The target is a cupin from Streptomyces.

Target sequence: MNIINPSEDRTIKTASAVMYGLAAPSQGSEQVATWKVSVIDGGESPVHVIDKDQIWMPIAGSFEFTVDGETEQISAGQALVVPAGSVRQFRSTGQPLEALVAMQAGALVSIPGTEGANPIPWAV

Starting binder: SEEEPERLIRFARSYAEEGDMEFIVSLVRMLLRHFGMSPREVIEKLEEVFAKYVDGEFIEELFRRLREEFGDVLEEEQ

Structure prediction before any mutation:
């Protein structure tokens, strides 16, 4: 049994968001990674692709998620599946949001139109 | 794997190109404290990856922030 506490050493910040690493291979979860994300009002992600499924579960606020050109709003109490290989971007719409995210461990992220695929720092 | 830290630094270039200082500083903290990379290795990779593609003022500010956050450990000679 392994209780995981967020730590600064596994927290990644951007101009618009904070990702708090939780479950991960480094924390004894060999198959699943999880994290919490907080996004500022009006914050948005890059457009990117991830090679494994992700499940987004808002716990506060709401946001728009664009997946392969289709946009939906999701809010607290719902879950969104973002399929492996999809081109995605999310945006907080007028309110701060917090979400839990689950994903298969070892997923790689890439930017459309560039070469290379990289680990997700808060999920290793 | 041992290659994950190096790939993370290469990916960070896009954040540096966008001027996202907070991403780079938090990534460096993770590389030093979670992955246990040597400061010399981190500095060498940051210079290798960023200097060709990122504004010189951003690079100077980045290293100022890193010295402030992590002290002279990033410039140690032994």
């Amino acid at each position: 049994m392994n209780i995981i506490n967020p730590s600064e050493d596994r927290t990644i910040k951007t101009a618009s968001a904070v990702m708090y690493g939780l479950a991960a291979p480094s924390q004894g979860s060999e198959q699943v990674a999880t994290w919490k994300v907080s996004v500022i009002d009006g914050g948005e992600s890059p457009v990117h692709v991830i090679d494994k499924d992700q499940i987004w579960m808002p716990i506060a606020g709401s946001f728009e998620f664009t997946v392969d050109g289709e946009t939906e709003q999701i809010s607290a109490g719902q879950a969104l599946v973002v399929p492996a290989g999809s081109v995605r971007q999310f945006r907080s719409t007028g309110q701060p949001l917090e979400a839990l995210v689950a994903m298969q461990a070892g997923a790689l992220v890439s930017i459309p139109g560039t070469e290379g695929a990289n680990p997700i720092p808060w999920a290793v | 794997s041992e290659e994950e830290p190096e790939r993370l630094i290469r990916f960070a270039r896009s954040y540096a190109e966008e001027g996202d200082m907070e991403f780079i500083v938090s990534l460096v903290r993770m590389l030093l404290r979670h992955f246990g990379m040597s400061p010399r290795e981190v500095i060498e990779k940051l210079e290798e990856v960023f200097a060709k593609y990122v504004d010189g003022e951003f690079i100077e500010e980045l290293f100022r922030r890193l010295r402030e956050e992590f002290g002279d450990v990033l410039e140690e000679e032994q």

Nothing here is measured in a laboratory: structures and binding outcomes alike are computational predictions.

## Round 1

Problem: The binder changes D to G at position 20, S to R at 26 and M to F at 30. D20 and S26 hydrogen-bond to the backbone of target A15 and K13 respectively; M30 touches target R10, I12 and P121. Can this variant out-bind the starting design?

Solution: No, it is predicted to fall far short, so the start remains the current lead. No reliable pose emerges. Lost hydrogen bonds or crowding may be responsible.

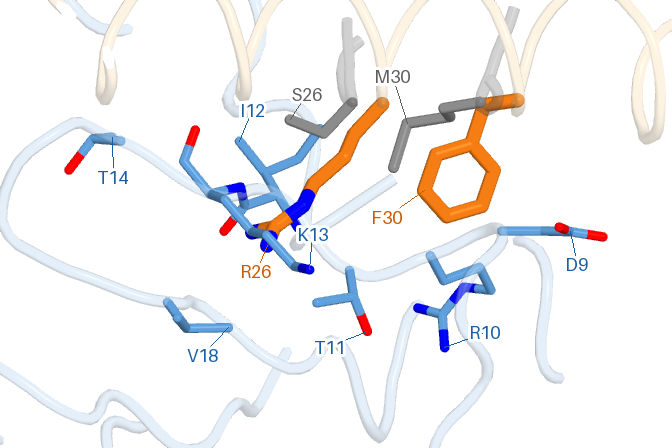
M to F at 30 and S to R at 26, overlaid on the earlier pose (old side chains gray, new orange), near target I12 and K13 (blue). Here and below, any dashes link polar atoms that lie close in one sampled model; some don't hold up in repeat predictions, and the text doesn't count them.

## Round 2

Problem: The mutations are S to R at position 14, I to L at 24 and M to I at 30. Only M30 steadily touches the target. Where should the variant rank?

Solution: Far below the current lead in predicted binding, with no dependable pose. Isoleucine, branched near the backbone, may fit poorly where flexible methionine sits.

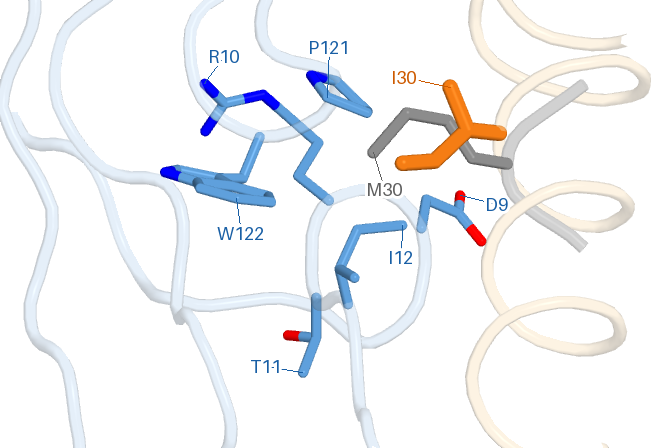
M to I at 30, near target R10, I12 and P121.

## Round 3

Problem: Binder R7 touches target P119, L8 touches target P119 and P121, and R29 salt-bridges target E8. Do R to D at position 7, L to K at 8 and R to L at 29 help or harm?

Solution: They badly harm predicted binding, leaving the placement uncertain. Plausibly, lysine's charge suits the nonpolar prolines poorly, and leucine cannot form the salt bridge.

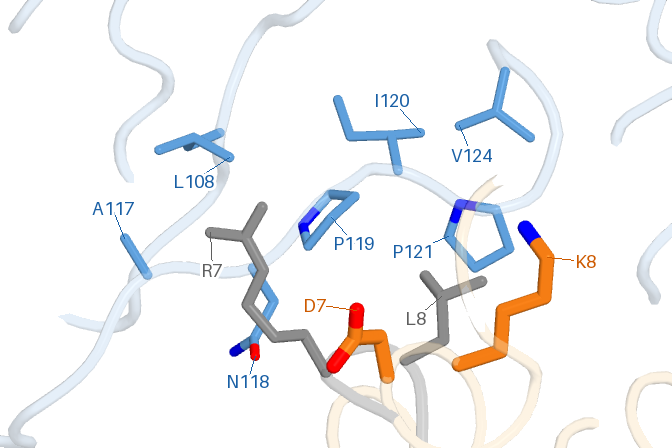
R to D at 7 and L to K at 8, near target P119 and P121.

## Round 4

Problem: Binder M30 and H34 both meet target R10; S38 has no steady contact. Can M to L at position 30, H to A at 34 and S to P at 38 beat the current lead?

Solution: No, modelled binding falls short. L30 keeps methionine's partners, but A34 touches target D9 instead of R10, and binder E4 and L27 lose target V124 and I12 respectively. Alanine may be too short.

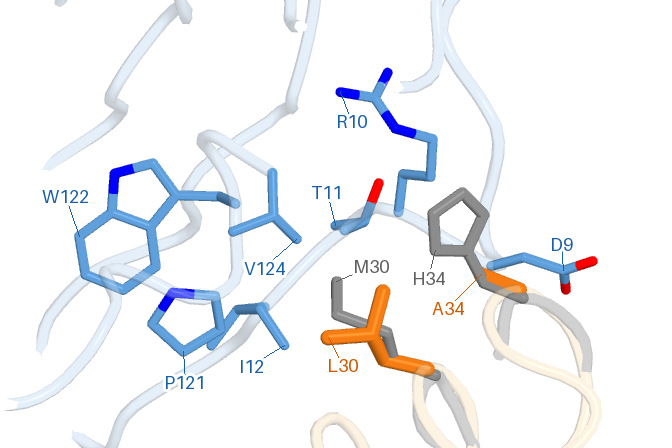
M to L at 30 and H to A at 34, near target D9 and R10.

## Round 5

Problem: Binder L8 rests on the target's prolines, Y15 grazes target T14 and P46, and E22 meets target K13. How does a variant with L to F at position 8, Y to R at 15 and E to Y at 22 rank?

Solution: Below the current lead, by prediction. Yet F8 adds target I120 and V124, R15 rests on target P46, and Y22 adds target T14 and A15. These contacts do not explain the decline.

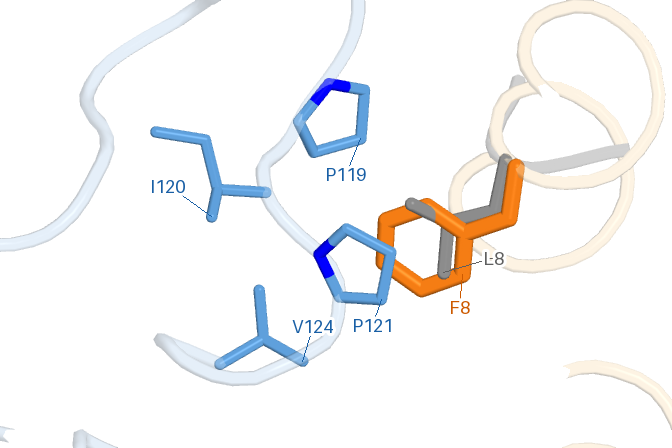
L to F at 8, near target P119, I120, P121 and V124.

## Round 6

Problem: Binder E4 touches target P119 and V124, L27 touches target I12, and R33 salt-bridges target E8 and D9. Do E to T at position 4, L to E at 27 and R to E at 33 help or harm?

Solution: They greatly harm computed binding, and no clear pose forms. The glutamates probably put charge against a nonpolar residue and repel the target's acidic pair.

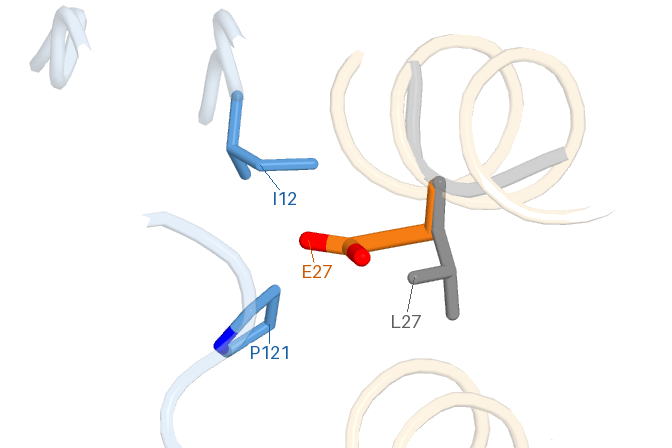
L to E at 27, overlaid on the earlier pose, near target I12 and P121.

## Round 7

Problem: Binder D20 and S26 bond to the target's backbone, and R33 to its acidic pair. Can a variant with D to R at position 20, S to G at 26 and R to E at 33 out-bind the current lead?

Solution: No, it falls far short in the prediction, without a trustworthy pose. Removing these polar anchors together is the likely cause.

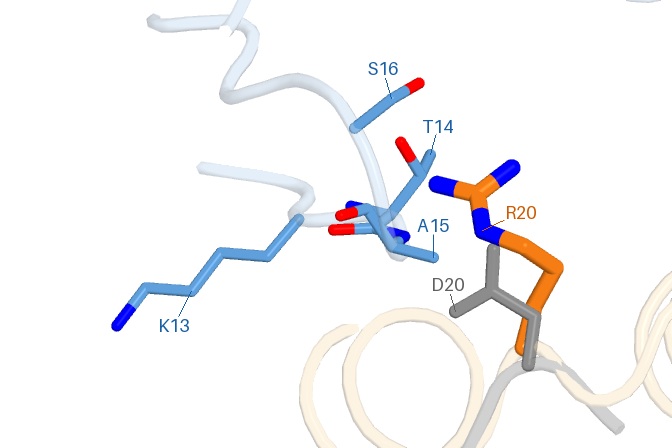
D to R at 20, overlaid on the earlier pose, near target T14 and A15.

## Round 8

Problem: Binder L8 covers the target's prolines, while F23 and L27 lie against target I12. Where do L to K at position 8, F to L at 23 and L to I at 27 place the design?

Solution: Far below the current lead in expected binding, with its pose unresolved. Added charge and reshaped side chains may disrupt the nonpolar packing.

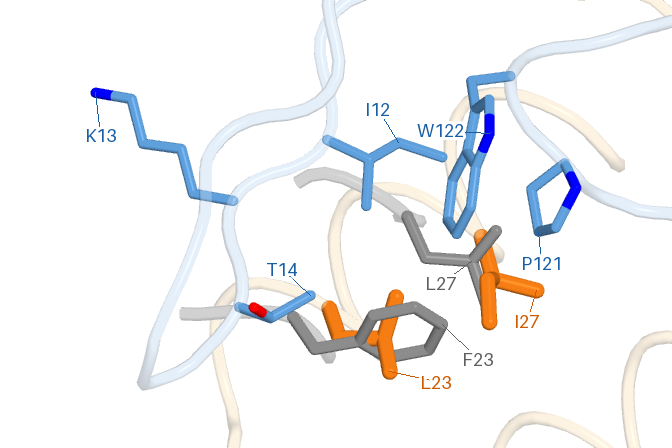
F to L at 23 and L to I at 27, near target I12 and P121.

## Round 9

Problem: The mutations are I to L at position 24, M to I at 30 and I to S at 59. Only M30 has steady target partners. Does this help or harm?

Solution: It severely harms predicted binding, and no convincing pose appears. Round 2 shares L24 and I30, casting suspicion on both without separating them.

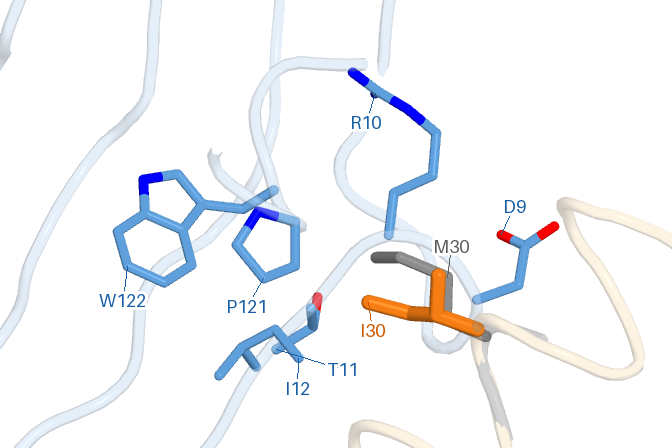
M to I at 30, beside target R10 and I12.

## Round 10

Problem: Binder R10 and S14 lack steady contacts; M30 meets target R10, I12 and P121. Can R to E at position 10, S to Y at 14 and M to L at 30 beat the current lead?

Solution: Yes, predicted binding improves, and all three carry forward. Y14 lies against target I111 and T114, hydrogen-bonding to the latter. E10 grazes target N118 and L30 adds target V124. Tyrosine's reach and hydroxyl offer a plausible explanation, though no mutation is isolated.

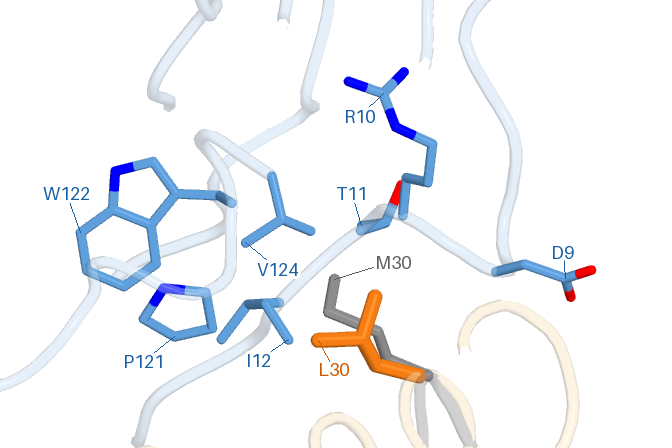
M to L at 30, near target I12, P121 and V124.

## Round 11

Problem: Binder R7 touches target P119 and hydrogen-bonds to the backbone of target A117. F11 meets target V109, I111 and N118; E61 has no steady partner. How does a variant with R to G at position 7, F to Y at 11 and E to K at 61 rank?

Solution: Above the current lead in modelled binding, so all three are kept. G7 only brushes the target, but Y11 and L27 gain target P121, and E4 regains target V124. Better packing may outweigh the lost hydrogen bond.

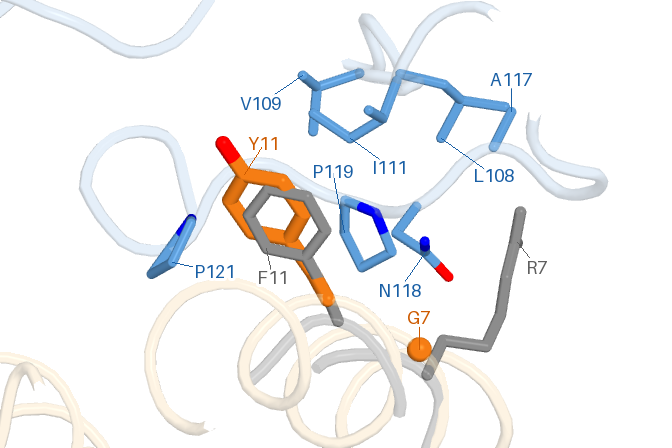
F to Y at 11 and R to G at 7, near target N118, P119 and P121.

## Round 12

Problem: Binder H34 rests on target R10; E17 and D72 lack steady contacts. Do E to R at position 17, H to A at 34 and D to E at 72 help or harm?

Solution: They harm predicted binding. A34 merely grazes target D9 and R10, and L30 loses target V124, although binder R13 gains a hydrogen bond to target E115. As in round 4, histidine's bulk may be missed.

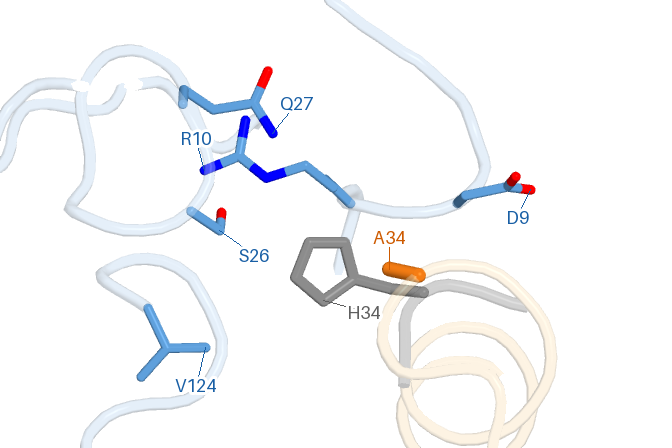
H to A at 34, near target D9 and R10.

## Round 13

Problem: Binder E4 touches target P119 and V124; M21 and Y53 have no steady partners. Can E to L at position 4, M to S at 21 and Y to K at 53 outdo the current lead?

Solution: No, computed binding falls short. L4 keeps both contacts, but Y14 trades target T114, hydrogen bond included, for P46, and L30 loses target V124. The mutations may shift how the helices sit.

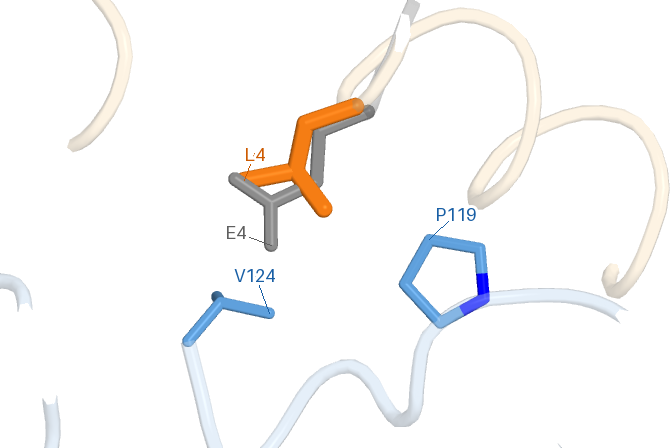
E to L at 4, near target P119 and V124.

## Round 14

Problem: Binder E4 meets target P119 and V124, H34 meets target R10, and V28 lacks steady contact. Where do E to L at position 4, V to A at 28 and H to A at 34 place the design?

Solution: Below the current lead, by prediction. L4 adds no partners, and the contact changes of round 12 recur. Both L4 and A34 appear in earlier setbacks, so either may contribute.

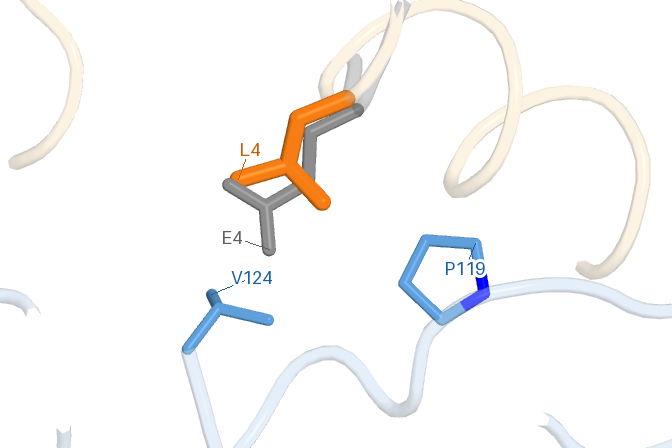
E to L at 4, beside target P119 and V124.

## Round 15

Problem: Binder Y11 covers target V109, I111, N118 and P121, while Y14 and S26 hydrogen-bond to target T114 and K13 respectively. Do Y to F at position 11, Y to R at 14 and S to A at 26 help or harm?

Solution: They sharply harm expected binding, and no reliable pose remains. Each removes a hydroxyl, so lost hydrogen bonds may matter, along with Y14's packing.

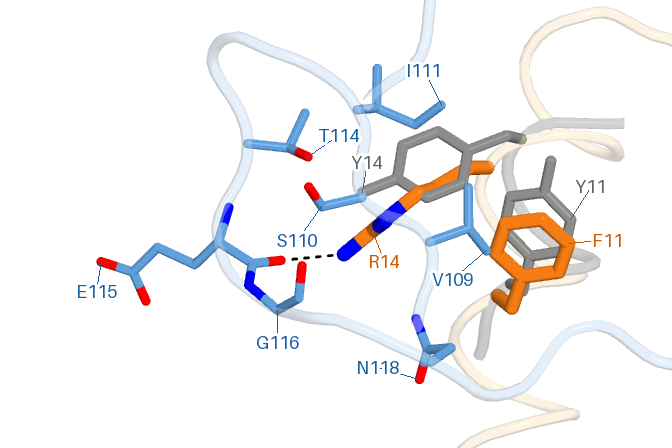
Y to F at 11 and Y to R at 14, near target I111 and T114.

## Round 16

Problem: Binder L8 touches the target's prolines, D20 bonds to target A15, and F23 covers target I12 and P121 while bonding backbone to backbone with target K13. Can L to V at position 8, D to L at 20 and F to P at 23 beat the current lead?

Solution: No, predicted binding falls far short. V8 keeps its partners, but L20 touches target A15 and P23 touches target K13 and T14 without the hydrogen bonds. Those losses probably matter: leucine has no polar side chain, and proline no backbone NH.

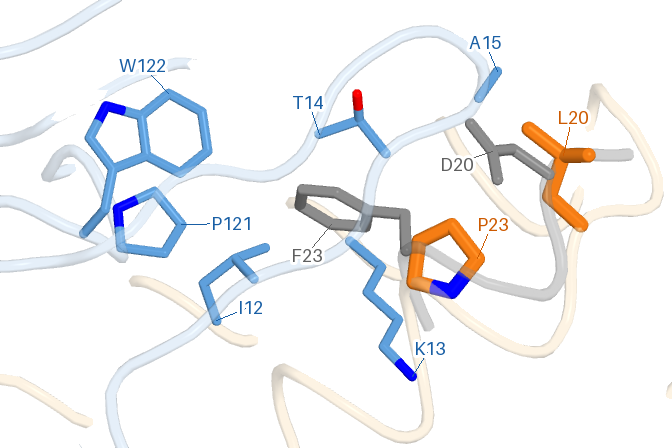
F to P at 23 and D to L at 20, near target K13 and A15.

## What the target wants

The best design comes from round 11 and is predicted to bind far better than the start. It carries G7, E10, Y11, Y14, L30 and K61.

Final binder: SEEEPEGLIEYARYYAEEGDMEFIVSLVRLLLRHFGMSPREVIEKLEEVFAKYVDGEFIEKLFRRLREEFGDVLEEEQ

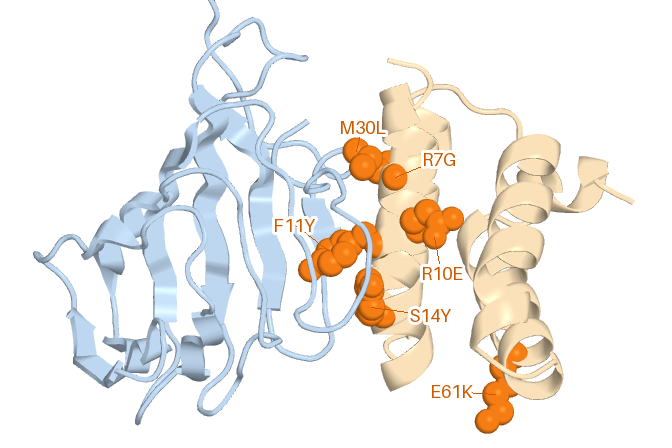
The final complex, with the target pale blue, the binder pale orange and side chains that differ from the start as orange spheres.

The predictions favor nonpolar binder residues L8, F23, L27 and L30 over the target's I12, P119 and P121 patch, with tyrosines at binder positions 11 and 14 reaching target I111. They also favor polar anchors: binder D20, S26 and the F23 backbone bond to the target's backbone, while binder R29 and R33 face acidic target E8 and D9. Binder H34 supplies bulk against target R10.

They disfavor charge at binder positions 8 and 27, glutamate at 33, isoleucine or phenylalanine at 30, alanine at 34 and proline at 23. Because the mutations come in groups, each of these preferences remains an inference.